Shaping a minibinder against a bacterial acyl-CoA thioesterase

The starting design is a helical minibinder of 63 residues that lies across a helix and a neighbouring strand of a bacterial acyl-CoA thioesterase.

Target: MSAMEPALTLWMGPGDASAAGNVHGGVVLRLIDEAAGLAAIRFARMRVATAAVDSMSFRTPVYVGELLSLNSRVNQVWNTSLETEVEAWAESPVSRERRLVATAFLTMVALDDEARPAQLPPFEDGDPEIMAAADARREQRLAER

Starting design: SEELKKEIKEVVEEIEKNGKMSYFYKLSELLDKMGVDFFSLLGKEEQNIKSFLKKVKKFLESI

This is the structural model for those sequences.
Amino acid sequence: MSAMEPALTLWMGPGDASAAGNVHGGVVLRLIDEAAGLAAIRFARMRVATAAVDSMSFRTPVYVGELLSLNSRVNQVWNTSLETEVEAWAESPVSRERRLVATAFLTMVALDDEARPAQLPPFEDGDPEIMAAADARREQRLAER
Amino acid sequence: SEELKKEIKEVVEEIEKNGKMSYFYKLSELLDKMGVDFFSLLGKEEQNIKSFLKKVKKFLESI
Repeated sequence: MSAMEPALTLWMGPGDASAAGNVHGGVVLRLIDEAAGLAAIRFARMRVATAAVDSMSFRTPVYVGELLSLNSRVNQVWNTSLETEVEAWAESPVSRERRLVATAFLTMVALDDEARPAQLPPFEDGDPEIMAAADARREQRLAER
Repeated sequence: SEELKKEIKEVVEEIEKNGKMSYFYKLSELLDKMGVDFFSLLGKEEQNIKSFLKKVKKFLESI
């Protein structure tokens, strides 16, 4: 079964942050989207686009000087769409203490060369419990529409 | 500032209707223009999208 895999690791600098020292939330959002896209591309081996942010939990700010690590995983695959999960962790490089900054579930769509939805390969190695939870999130999202 | 409030309200409504990432980027950008970082509205508690958007709305009412 698959564990979360490393997607991105960055040492947050002054260019990523406001004068108060907090990394801009938009930077963290962009990195989450990129980490989700990487997991999706690695599985699909084709272009992907983010169709939706299905849920996101925010915990704490990230500060200049911290190491931000994003891990991601494909949770479930449907015909032309899939769910990725992302965890973002901040770490002080001095103390090595880590904390969870954010988690997210995103729906990604596979695209052909003409930017139309394309069929995804089969998802043969998924964890049944993770897949069932993803199905439930999708059903809840569709019901709320 | 009133124009910016209006833009933020419109983006919040779009996020409530659909979860496109582009609207989250826009929300972060607009909040930055008001001097508010996206994550500074979290406080110390975990927030899902729905509860976070309620905090944004409440923040707009306070100014």

The binder's second helix sets Met21 and Phe24 against target Val53, and its Tyr25 against the target helix. Binder Phe38, Phe39, Leu42 and Phe52 gather around target Phe58, while binder Gly19, Gln47 and Ile49 make backbone hydrogen bonds along the strand. All structures and binding outcomes here are computer predictions, not measurements. Each mutant is made from, and compared with, the best design so far, called the incumbent.

What do N18E, M21R and I49W do together? Binder Asn18 has no steady partner, Met21 rests on target Asp33 and Val53, and binder Ile49 lies against target Val53, Ser55 and Met56.

Result: Predicted affinity falls, and no reliable pose emerges. Putting charge and bulk into two packed sites may be responsible, but the mutations cannot be separated.

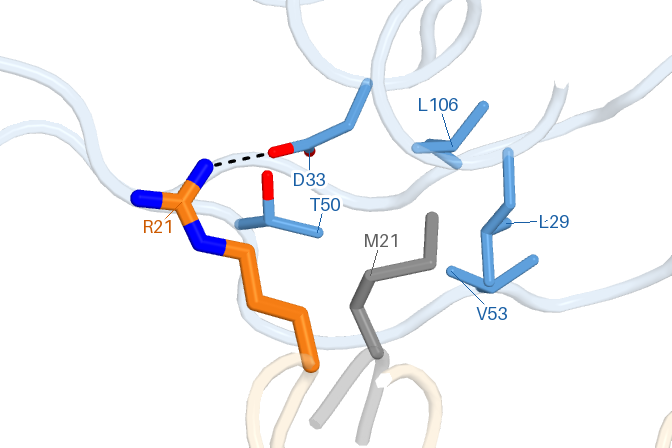
M21R near target Leu29, Asp33 and Val53, with the old side chain gray, the new one orange and target residues blue. Only one of the repeated predictions is pictured each time, with dashes for its possible hydrogen bonds; a bond that most other predictions lack is treated as absent in the text.

What if G19N adds a side chain to the loop glycine that bonds, backbone to backbone, with target Val53?

Result: Predicted binding is about unchanged, and the incumbent stays. Asparagine keeps that bond, adds another to the Val53 backbone and contacts target Ala52 and Val53, all without evident benefit.

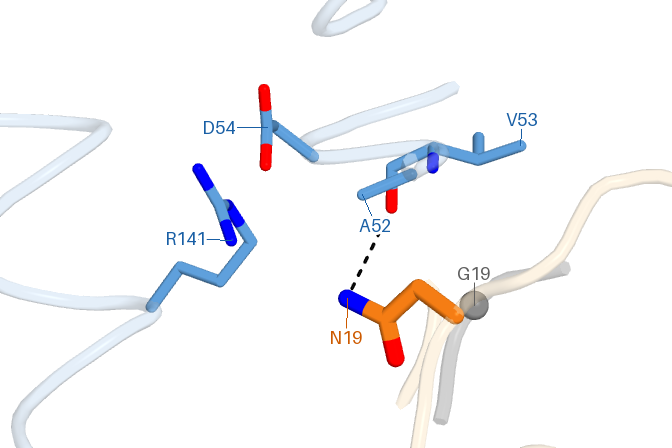
G19N beside target Ala52, Val53 and Asp54.

Binder Leu42 leans on target Phe58. How does L42K fare?

Result: The mutant comes out behind in the prediction, with no dependable pose. A charged amine probably suits the hydrophobic cluster around that ring poorly.

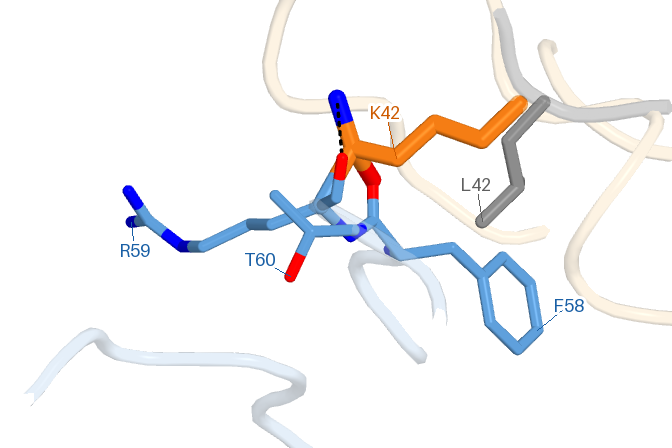
L42K beside target Phe58, Arg59 and Thr60.

Binder Tyr25 covers target Leu29 and Arg30 and hydrogen bonds to target Asp33. What follows from Y25V?

Result: Predicted affinity rises, and Y25V is carried forward. Valine only grazes Leu29 and Arg30, but binder Phe24, Ser28 and Asp32 gain packing against target Leu29, Gly25 and His24, respectively. A smaller side chain may let the whole helix settle closer, outweighing the lost hydrogen bond.

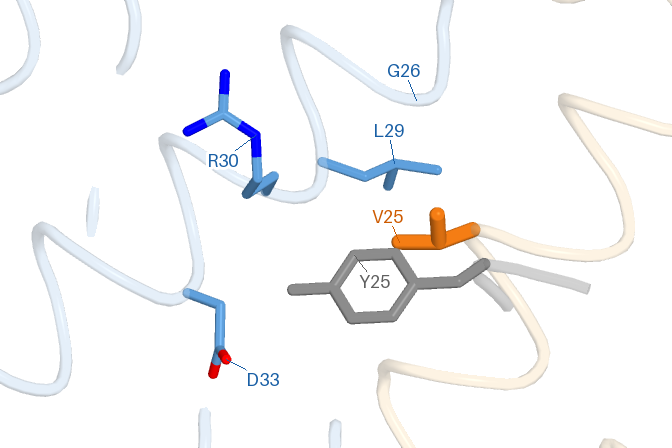
Y25V facing target Gly26, Leu29, Arg30 and Asp33.

What about S28A, Q47L and I49T? The three original residues hydrogen bond to the target backbone at Gly26, Phe58 and Met56, respectively.

Result: This mutant is predicted to bind more weakly. The binder shifts: its Ala28 lacks the serine's bond, its Leu47 pairs with target Met56, and its Thr49 bonds to the backbone of target Val53. Losing the serine hydroxyl may contribute, though nothing isolates it.

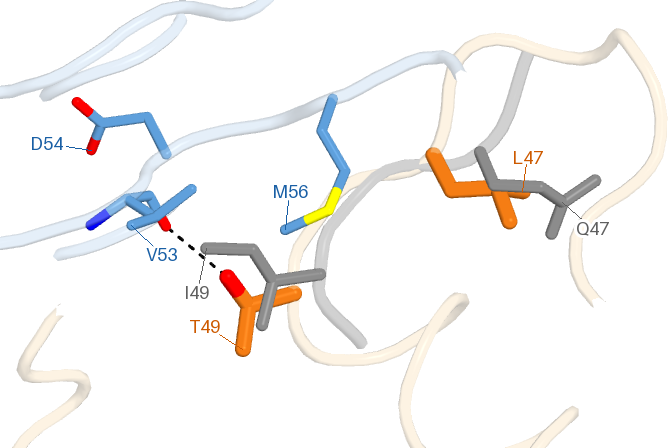
I49T and Q47L near target Val53, Asp54 and Met56, with the old binder laid onto the new pose.

Binder Gly19 still bonds to the backbone of target Val53. What does G19N do with Y25V in place?

Result: It comes out behind in the prediction. Asparagine makes the same local contacts as before, but binder Gln47 and Ile49 lose their backbone bonds to target Phe58 and Met56. A gain at one end of the strand seems to cost pairing at the other.

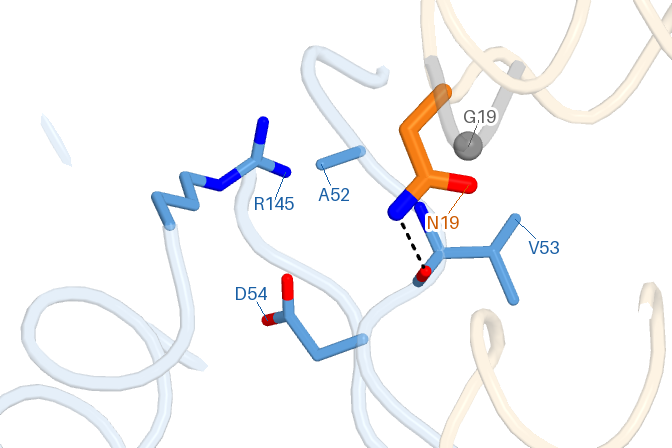
G19N with target Ala52, Val53, Asp54 and Arg145.

Binder Phe24 now spans target Leu29, Val53 and Met56. What happens with F24M?

Result: Predicted affinity drops. Methionine keeps only Leu29, the pose moves, and the hydrogen bonds from binder Gly19 to target Val53 and from binder Asp32 to target His24 disappear. The rigid ring probably bridges helix and strand better than a flexible chain can.

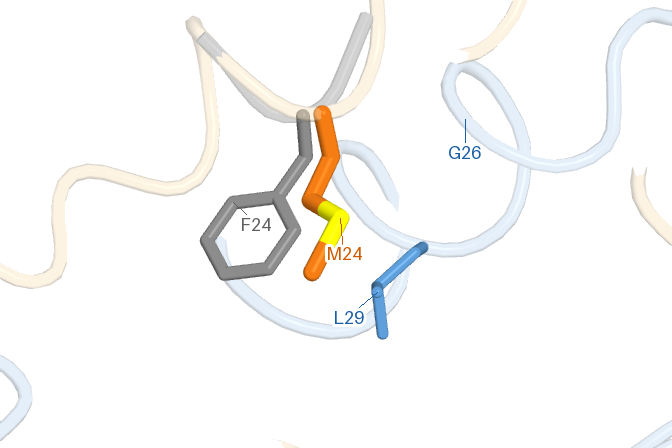
F24M near target Gly26 and Leu29, with the old binder overlaid on the new pose.

How does F39S change things, given that binder Phe39 nestles among target Gly25, Val28, Phe58 and Pro61?

Result: Weaker binding is predicted. Serine retains only the Phe58 contact, and the binder slides. A small polar group likely leaves this nonpolar patch underfilled.

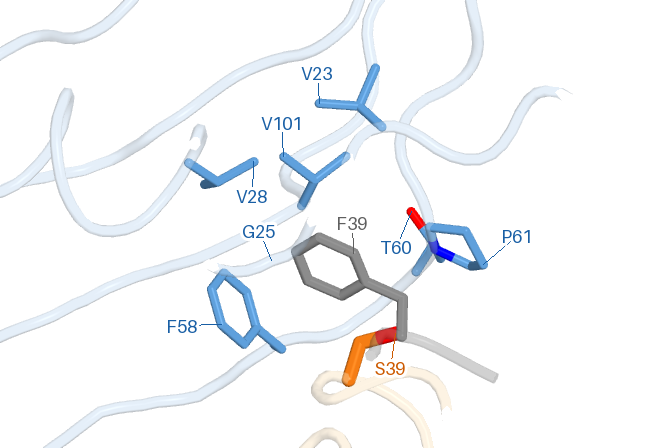
F39S among target Gly25, Val28, Phe58 and Pro61.

Where do K20R, M21L and E45K lead? Binder Met21 sits against target Leu29, Asp33 and Val53, while the binder's loop residues Lys20 and Glu45 just reach target Ala51 and Phe58, respectively.

Result: Predicted affinity falls. Leucine keeps Asp33 and Val53 but misses Leu29, binder Phe24 loses target Met56, and both loop residues remain peripheral. Methionine's longer reach may matter, though the other mutations could share the blame.

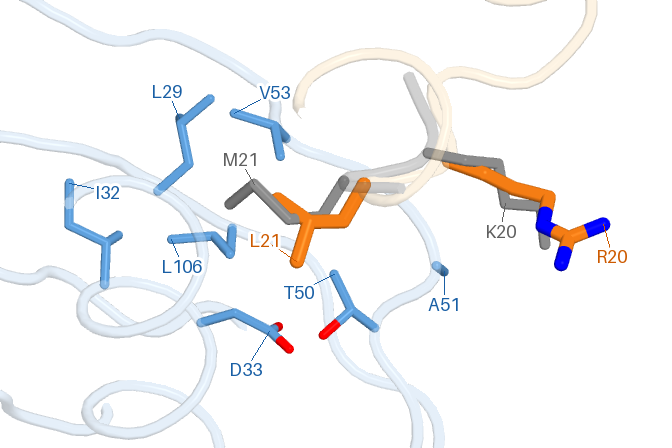
M21L and K20R near target Leu29, Asp33, Ala51 and Val53.

What if F39L replaces the ring lying on target Gly25, Val28, Phe58 and Pro61, alongside G43D and N48V? Binder Gly43 only brushes target Arg59, and binder Asn48 skims target Met56 and Ser57.

Result: The prediction puts this mutant behind the incumbent. In a shifted pose, leucine holds target Gly25, Val28 and Phe58 but not Pro61, and binder Asp43 pairs with the Phe58 backbone. Leucine may be an incomplete substitute for the ring, though either loop mutation could be responsible.

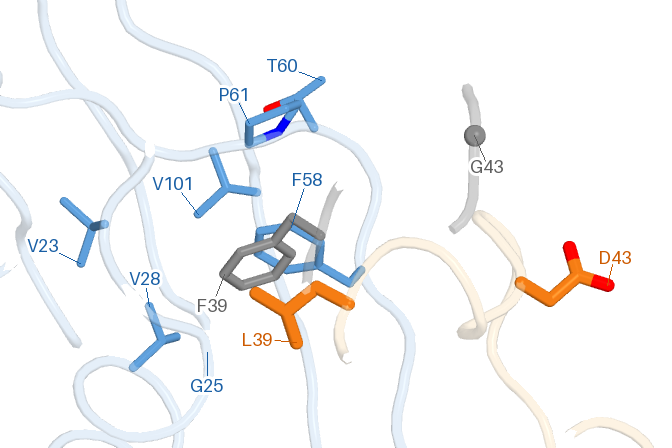
F39L and G43D near target Gly25, Val28, Phe58 and Pro61.

Binder Gln47 pairs its backbone with that of target Phe58. What does Q47F do on its own?

Result: Predicted affinity falls sharply. The backbone bond is gone, the new ring scarcely meets target Met56, and binder Glu46 loses its packing against target Arg59. The bulky ring may keep the loop from lying along the strand.

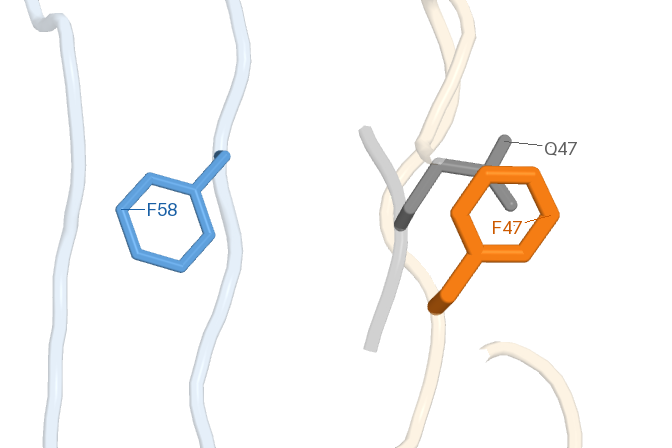
Q47F beside target Phe58.

How do K44P, I49T and K50R fare together? Binder Lys44 grazes target Arg59, binder Ile49 rests on target Ser55 and Met56 with a backbone bond to the latter, and binder Lys50 has no lasting contact.

Result: The mutant comes out far ahead in the prediction, and all three mutations join the incumbent. The pose shifts, with binder Thr49 bonding to the backbones of target Val53 and Asp54, and binder Phe38 and Leu42 gaining target Met56. Binder Pro44 skims target Ser57 through Arg59, and binder Arg50 just reaches target Glu144. Proline may stiffen the loop while threonine secures a new alignment along the strand. I49T also appeared in an earlier losing mutant, so it cannot take the credit alone.

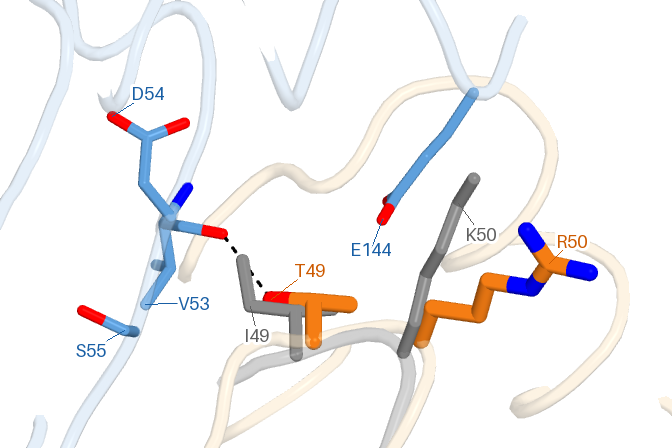
I49T and K50R near target Val53, Asp54, Ser55 and Glu144, with the old binder laid onto the new pose.

What comes of F39E, G43N and R50D? Binder Phe39 now covers target Gly25, Val28, Leu29 and Phe58, binder Gly43 pairs with the Phe58 backbone, and binder Arg50 lies at the edge of target Glu144.

Result: Far weaker binding is predicted, and no trustworthy pose is found. One carboxylate in a nonpolar patch and another near a target glutamate are both plausible causes.

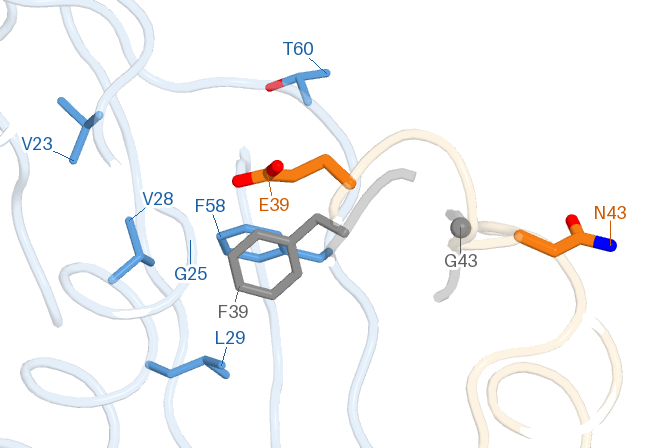
F39E and G43N near target Gly25, Val28, Leu29 and Phe58.

And N18E, D32E and Q47F? Binder Asn18 brushes target Ala51 and Ala52, binder Asp32 hydrogen bonds to target His24, and binder Gln47 now pairs with the backbone of target Met56.

Result: This mutant lands far behind in the prediction. Binder Glu32 and Phe47 keep those bonds and even add packing, but Glu18 finds no steady partner, and binder Gly19 and Met21 lose hold of target Val53. Q47F is a suspect, having done badly alone in the earlier pose, although its local contacts here do not explain the loss.

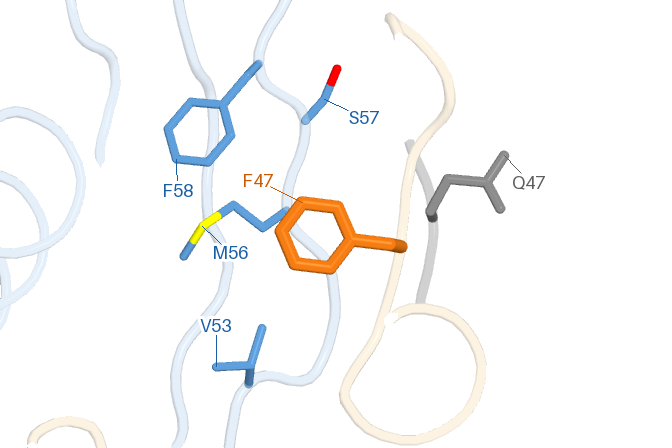
Q47F beside target Val53, Met56, Ser57 and Phe58.

What happens with K20L, V25A and L42M? Binder Lys20 lightly meets target Thr50 and Ala51, binder Val25 leans on target Arg30, and binder Leu42 lies against target Met56 and Ser57.

Result: Predicted affinity drops steeply. Methionine contacts target Met56 and Phe58, while alanine only skims target Leu29. Binder Glu29 loses its salt bridge to target Arg30, and binder Gly19 its bond to target Val53. Alanine may be too small where valine fits, but its effect is not isolated.

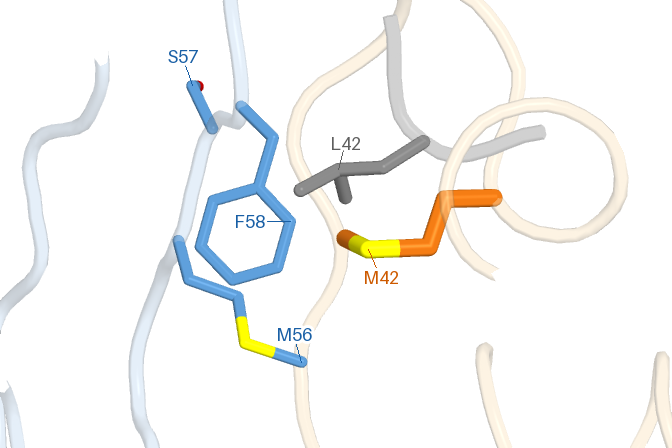
L42M beside target Met56, Ser57 and Phe58.

How does G19N behave alongside N48T and F52I? Binder Gly19 pairs with target Val53, binder Asn48 grazes target Asp54, Ser55, Gln140 and Glu144, and binder Phe52 no longer has a steady contact.

Result: The mutant is predicted to bind more tightly and becomes the incumbent. Asparagine again contacts target Ala52 and doubles the bonding to the Val53 backbone, while binder Thr48 and Ile52 touch the strand only lightly. Binder Met21 gains target Ile32 and Met56, although binder Phe38 and Leu42 give up Met56. G19N made the same contacts when it was neutral and when it lost, so the gain probably depends on its companions or on the shifted pose.

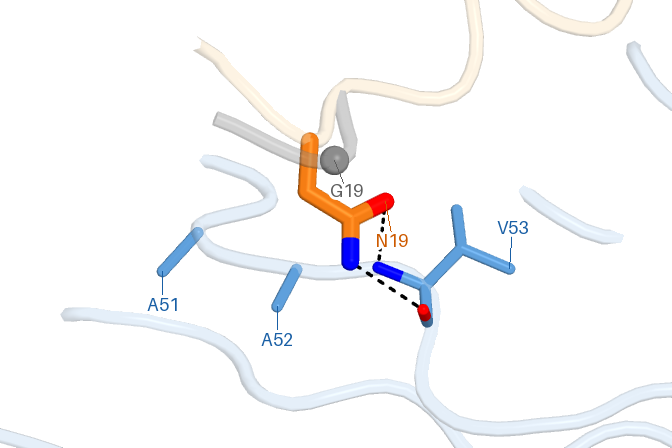
G19N beside target Ala51, Ala52 and Val53.

This last mutant is the best overall and is predicted to bind far more tightly than the start. It carries G19N, Y25V, K44P, N48T, I49T, K50R and F52I.

Final design: SEELKKEIKEVVEEIEKNNKMSYFVKLSELLDKMGVDFFSLLGPEEQTTRSILKKVKKFLESI

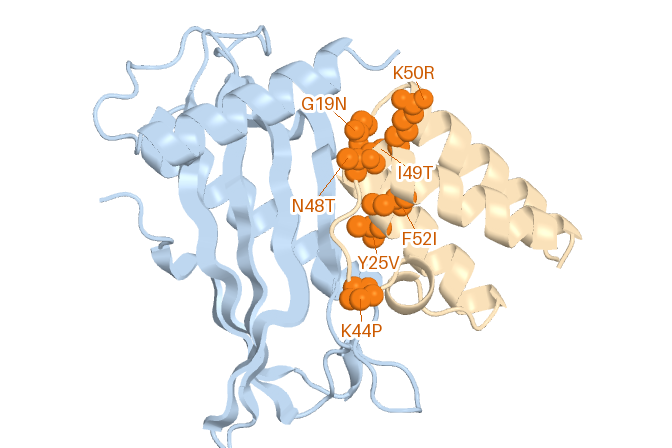
The whole final complex, with the target pale blue, the binder pale orange and the side chains that differ from the start as orange spheres.

What, then, does this target want? The predictions favor a nonpolar core between its helix and strand: a long methionine at binder position 21 and an aromatic ring at 24 over target Val53 and Met56, binder Phe38 on target Leu29, and binder Phe39 and Leu42 around target Phe58. At binder position 25 they prefer compact valine to tyrosine.

Around that core they favor polar anchors, with binder Ser28, Glu29 and Asp32 meeting target Gly26, Arg30 and His24, respectively. Binder Asn19, Gln47 and Thr49 bond to the strand's backbone, though the asparagine and threonine come out ahead only in combination with other mutations. The predictions argue against charge in the core, smaller or more flexible replacements for the rings at binder positions 24 and 39, and phenylalanine at 47.